Designing a minibinder against QueH

A surface that mixes hydrophobic side chains with many lysines poses a chemical problem: a binder has to bury the oily groups while leaving the charges paired or in water. This site on the epoxyqueuosine reductase QueH from Brachyspira presented such a mixture across its helices and loops. The structures and outcomes below were all computed, so they are forecasts of binding and not measurements.

Target sequence: MKEKLVVHTCCAVCMCYPRTLLEDYDTIFYFYNPNIYPIEEYNRRRDEFIKFTKDNNIEIHIEENEAYIKDWYNDIKGFENEPEKGARCNICFKHRIAKAFEYAHSINAKYVTTVMSVSPHKNSKAIEMIGSSIASKYDNIEYLHIDFKKKDGFKKTNIIANEAGLYRQHYCGCEFSIRN

Starting 71-residue binder: QPLRTFRDAAEFFAYAKRRGGVRAHDKFLDLFIRAFPGANRFSSAEAARRARDILRVLYRRFLRYLRRRRQ

A model of the two together, with the target as the first chain:
Amino acid sequence: MKEKLVVHTCCAVCMCYPRTLLEDYDTIFYFYNPNIYPIEEYNRRRDEFIKFTKDNNIEIHIEENEAYIKDWYNDIKGFENEPEKGARCNICFKHRIAKAFEYAHSINAKYVTTVMSVSPHKNSKAIEMIGSSIASKYDNIEYLHIDFKKKDGFKKTNIIANEAGLYRQHYCGCEFSIRN
Amino acid sequence: QPLRTFRDAAEFFAYAKRRGGVRAHDKFLDLFIRAFPGANRFSSAEAARRARDILRVLYRRFLRYLRRRRQ
């Protein structure tokens, strides 16, 4: 019997290749991204995630509420001017992965991971450390480390995303990462 | 200084949960994340060394936290 794995998912592009490495698990792709600004970009990524997962018969859970946006801004308060991949991004990773663990706990899932680490623009070591540290508060949930970058994972992701006609993002999603 | 050392952050936070419960775990994880060096400031090896230094400081604070809670 396959064990239940909750996969925090930033967008359809981020999951399109990494999901092929998770076939040994009973997966649920968990969309929780209150960091995405503006609301139009959020809706675009969420709606594409819904369409992609429906087209591929993928089990999902979408976690959204206006209160979560406030919670996210409270968590990163004081770090708005931090450089990309700095402390603000670490707080953002922790915020989103912690929520995935709460969901995993509520459904008695055994594992949590995130597809955020497929991007070369994200600090995979920080993500792994944060995930493992959150997991340590749960007796029966483990953070599953999978290096989605190995064997050209980002290139494979881009190829699959292009073939599927997926929206190509220009920034990680948060207001403070928008390039001018 | 004869301080207990931890292999990595996950080991420290498991210890923190065991000794201080979920509240202590969450408090000290938030402190760690906010102090954790950004990739743009240091090489990966330097970031790892600084993470260890942060954990030493947090361990001392954690022991004081436990003492105050028990009194």

The binder began with its first two helices against the target, followed by a loop and a third helix. Each variant was built on the running best and compared with it. Substituted positions always belong to the binder.

The first variant changed N to Q at position 40, a loop residue resting against target K85. Computed binding stayed about level. Glutamine kept that contact and added a hydrogen bond to the backbone of target E84, which may have been too exposed to water to be worth much. The starting design remained the running best.

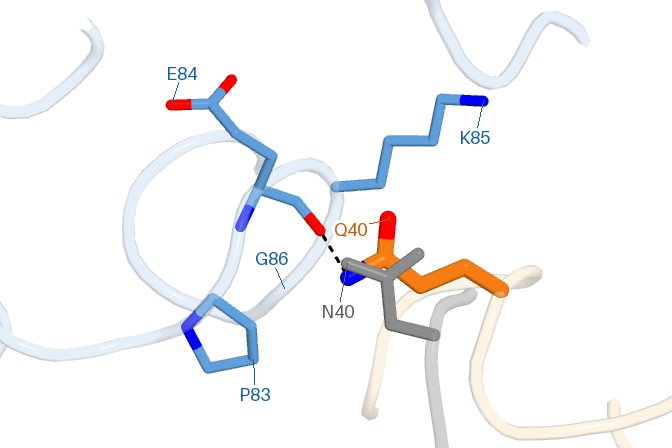
N to Q at position 40 near target E84 and K85, with the old side chain gray, the new one orange and target residues blue. The close-ups each come from a single predicted structure, whose polar contacts are dashed; a bond that most other predictions lack is treated as absent in the text.

The same substitution was then paired with S to K at position 44, where the third helix grazed target K125. Again, predicted affinity hardly moved. K44 still only brushed K125, and Q40 now just reached target N123. Neither formed a substantial contact, and neither was kept.

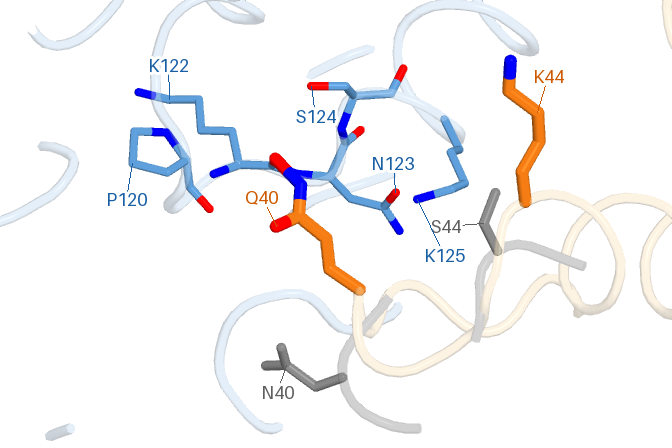
N to Q at position 40 and S to K at position 44 near target N123 and K125, with the old binder laid onto the new pose.

Next came F to E at position 32, whose ring lay against target M129 from the second helix. The predicted effect was strongly negative, and no reliable bound arrangement emerged. A carboxylate is costly to strip of water, and methionine probably offered it nothing in return.

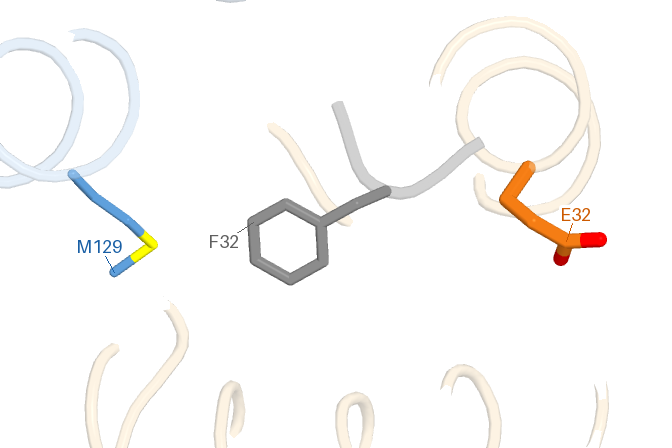
F to E at position 32 beside target M129, with the variant laid onto the earlier pose.

On the same helix, L to A at position 29 shortened a side chain touching target K94 and I134. Computed binding fell steeply, and the binder could not be placed with confidence. Alanine likely left a hollow where leucine had filled the space between the helices.

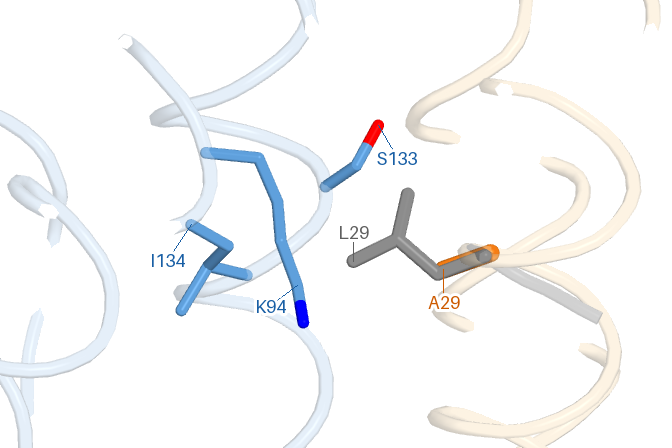
L to A at position 29 near target K94 and I134, with the variant laid onto the earlier pose.

One variant combined A to F at position 10, which sat against target S132, with I to M at position 33, which touched target N90, I91, K94 and I130. It was predicted to bind far worse, with no dependable pose. Either a crowded ring or a reshaped side chain at 33 could have been responsible.

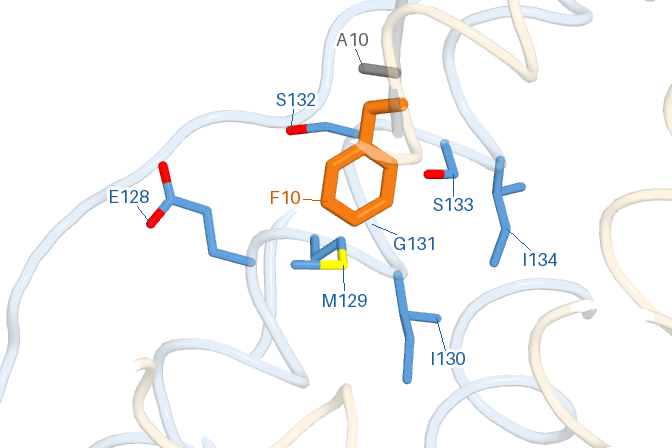
A to F at position 10 near target M129, S132 and S133, with the variant laid onto the earlier pose.

In the loop, F to N at position 36 replaced another ring lying on target M129. The result was a large predicted loss and an uncertain placement. The small polar amide may have failed to cover the hydrophobic surface, or to support the loop's shape.

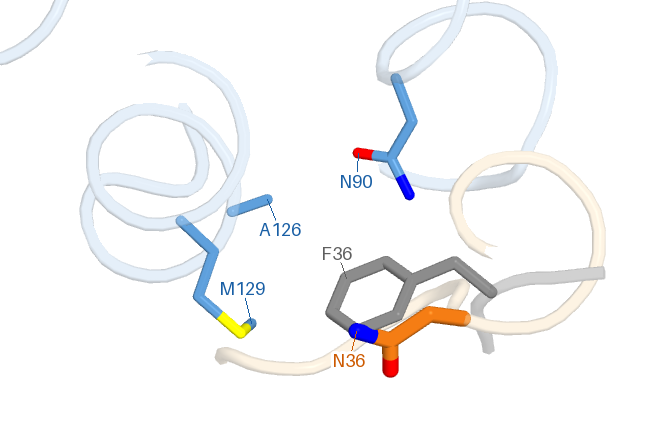
F to N at position 36 near target N90, A126 and M129.

Further along, A to M at position 39 lengthened a residue that only skimmed target K85 and N123. Predicted affinity increased. Methionine reached target N90, A126 and M129, while binder F36 came away from M129. The flexible nonpolar chain apparently filled space that alanine could not, and this variant became the running best.

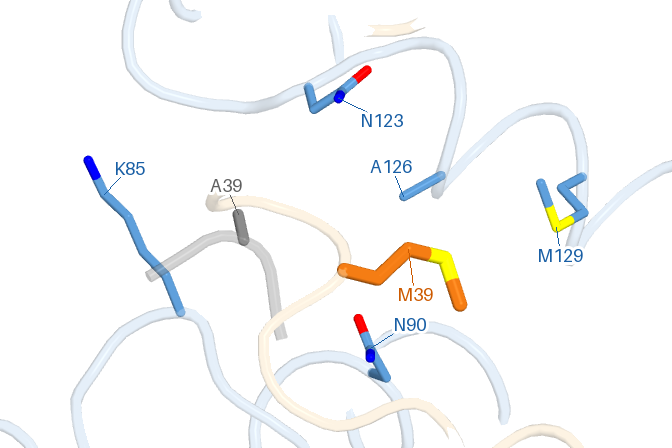
A to M at position 39 near target N90, A126 and M129.

In the third helix, A to L at position 47 altered a residue with no consistent target contact. Computed binding went up. Leucine settled against target K125, A126 and M129, although binder M39 gave up its own contact with M129. Extending the hydrophobic cover probably explained the gain, and L47 was carried forward alongside M39.

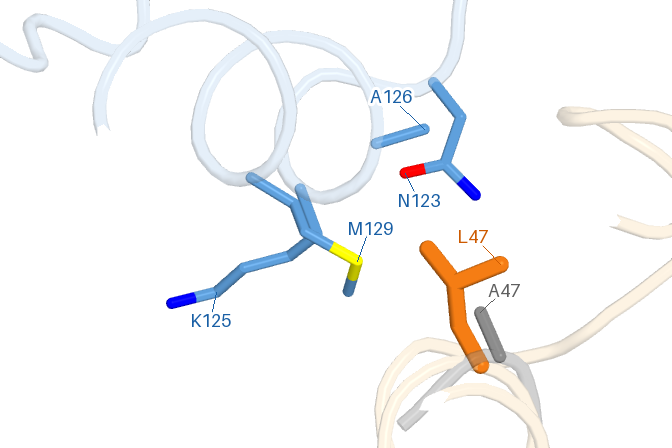
A to L at position 47 near target K125, A126 and M129.

The substitution D to A at position 26 removed the second helix's salt bridge to target K137. Predicted affinity decreased sharply. Alanine made no lasting contact, binder D30 lost its salt bridge to target K94, and binder A9 and F32 left M129. The ion pair seemed to help position the whole helix.

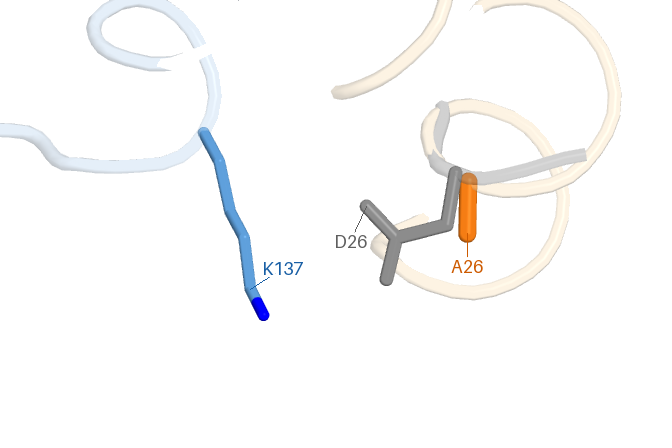
D to A at position 26 beside target K137.

Another pair joined I to L at position 33, the residue against target N90, I91, K94 and I130, with G to S at position 38, barely in reach of target K85 and G86. The predicted effect was negative. Leucine retained only K94 and I130, serine remained peripheral, and the D30 salt bridge disappeared. Altered branching or a less flexible loop might have caused this, but the two were not separated.

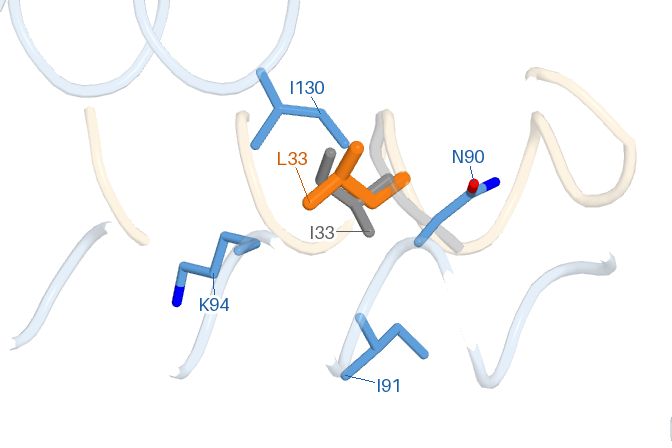
I to L at position 33 near target N90, I91, K94 and I130.

Then V to G at position 22, which grazed target K137, was combined with N to F at position 40. By now N40 touched target K85 and K122 and hydrogen bonded to the backbone of H121 and N123. This variant was predicted to bind better. Glycine had no stable contact, whereas phenylalanine nestled among target K85, C89, F93, K122, A126 and I127. Binder I33 and M39 also gained backbone hydrogen bonds with target N90. Burial of the ring was the likelier cause, though neither substitution was tested alone. Both entered the running best.

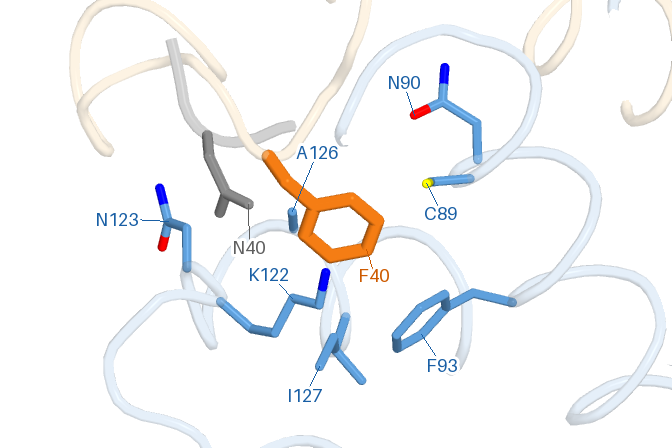
N to F at position 40 near target C89, F93, K122, A126 and I127.

With M to R at position 39, a charge replaced a residue now touching target N90, A126, M129 and I130. Computed binding dropped a long way. Arginine found no steady partner, and the backbone hydrogen bonds to N90 were lost. This largely nonpolar spot presumably could not compensate for burying its charge.

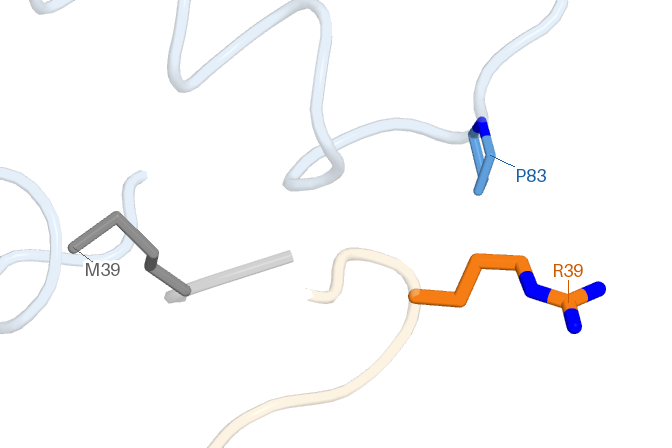
M to R at position 39 with target P83, the old binder laid onto the new pose.

The following variant took D to L at position 30, replacing the salt-bridge partner of target K94. It brought a heavy predicted loss and no trustworthy pose. Leucine could not pair with the lysine's charged tip, which suggested that the acid mattered here.

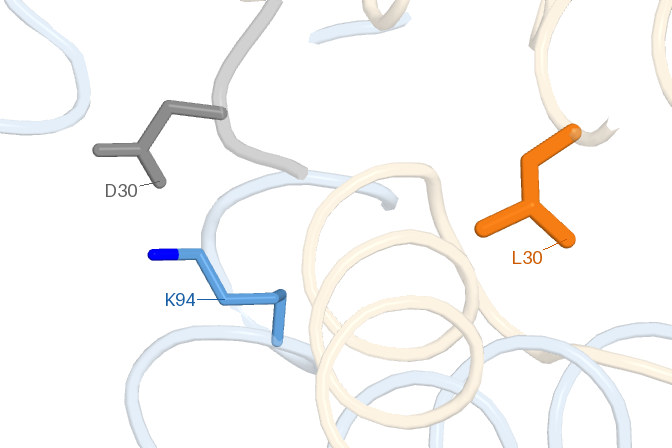
D to L at position 30 beside target K94, with the variant laid onto the earlier pose.

Back in the third helix, A to I at position 51 enlarged a residue already against target M129. The variant was predicted to bind much worse. Isoleucine still touched M129, but binder L29 left target S133, and I33 and M39 lost their hydrogen bonds to N90. The extra bulk may have wedged the partners out of alignment.

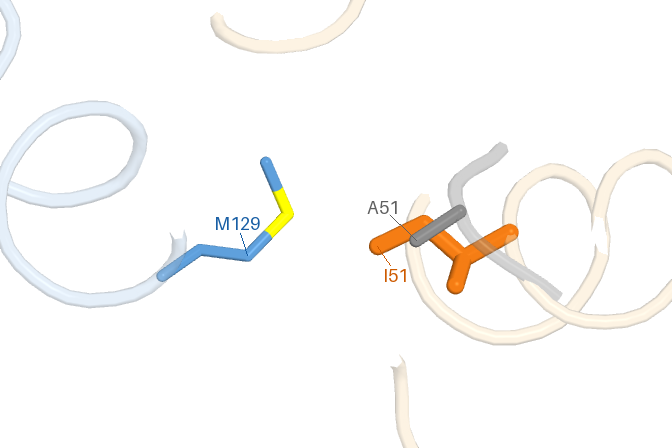
A to I at position 51 beside target M129.

Reversing a charge, D to R at position 26 set a basic residue where the acid had paired with target K137. The predicted effect was severely negative, leaving the pose unresolved. As with alanine, the salt bridge was no longer possible, and repulsion probably added to the cost.

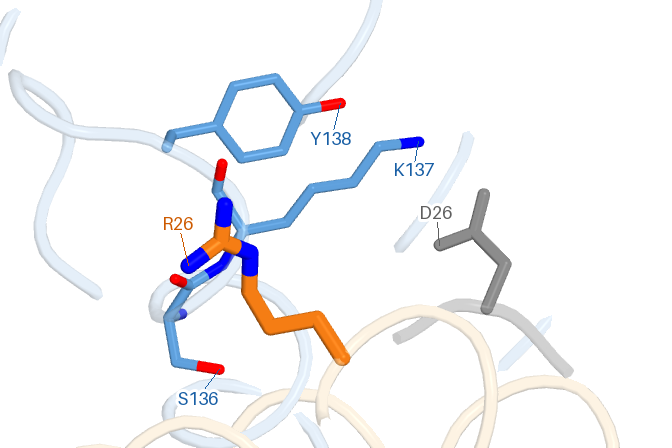
D to R at position 26 near target K137, with the variant laid onto the earlier pose.

The substitution I to V at position 33 trimmed one carbon from a residue then touching target N90, I91 and K94. Predicted affinity was essentially unchanged. Valine preserved those contacts and the backbone hydrogen bond to N90, perhaps because it branches next to the backbone as isoleucine does. The running best kept I33.

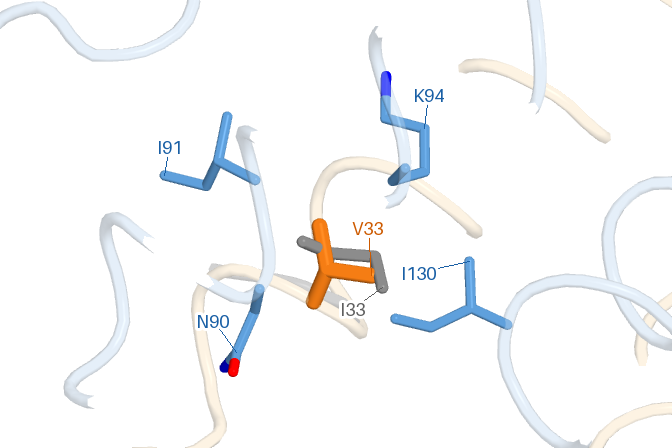
I to V at position 33 near target N90, I91 and K94.

Another variant made A to M at position 51, again at the contact with target M129. Computed binding went down substantially. Methionine held that contact, but binder L29 again left S133, and I33 and F36 lost their hydrogen bonds to N90. Since branched and flexible replacements fared alike, size was the probable obstacle.

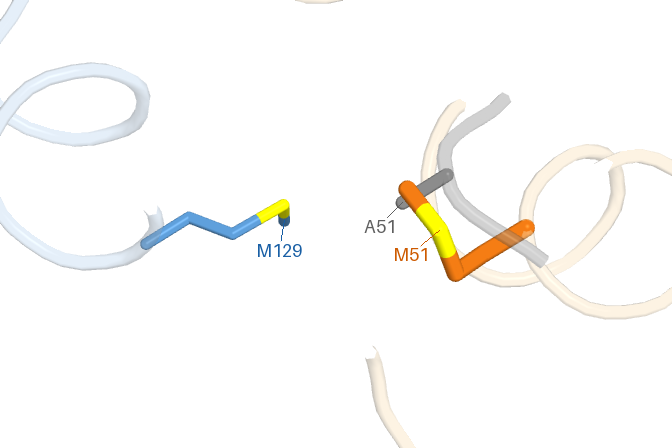
A to M at position 51 beside target M129.

In the loop, P to D at position 37 replaced a residue that lightly touched target G86 and A87. Predicted affinity decreased greatly, and no convincing complex formed. Such faint contacts did not explain the result; proline may instead have held the loop in shape.

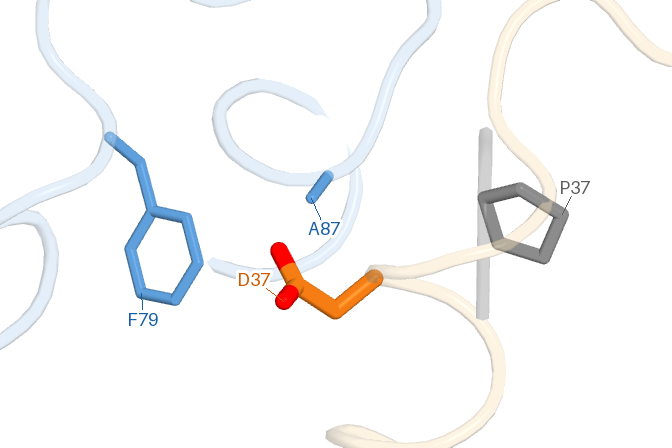
P to D at position 37 near target F79 and A87, with the variant laid onto the earlier pose.

The best design overall carried G22, M39, F40 and L47. It was predicted to bind far better than the start, with a confidently modelled interface.

Final binder: QPLRTFRDAAEFFAYAKRRGGGRAHDKFLDLFIRAFPGMFRFSSAELARRARDILRVLYRRFLRYLRRRRQ

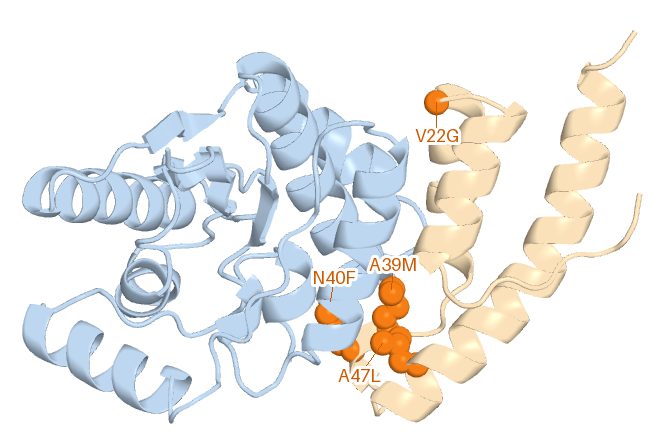
The final complex, with the target pale blue, the binder pale orange and side chains that differ from the start as orange spheres.

The predictions favored nonpolar binder side chains around target A126 and M129, supplied by F32, M39 and L47, with L29 against target I134. They also favored the design with a ring at position 40, near target F93 and I127, although that gain came together with G22. Acids at binder positions 26 and 30 were preferred opposite target K137 and K94. Position 33 accepted isoleucine or valine, position 51 did best with alanine, and the loop did best retaining F36 and P37. The changes to avoid, by these predictions, were charges at 32 or 39, shrinking 29, removing either acid and adding bulk at 51.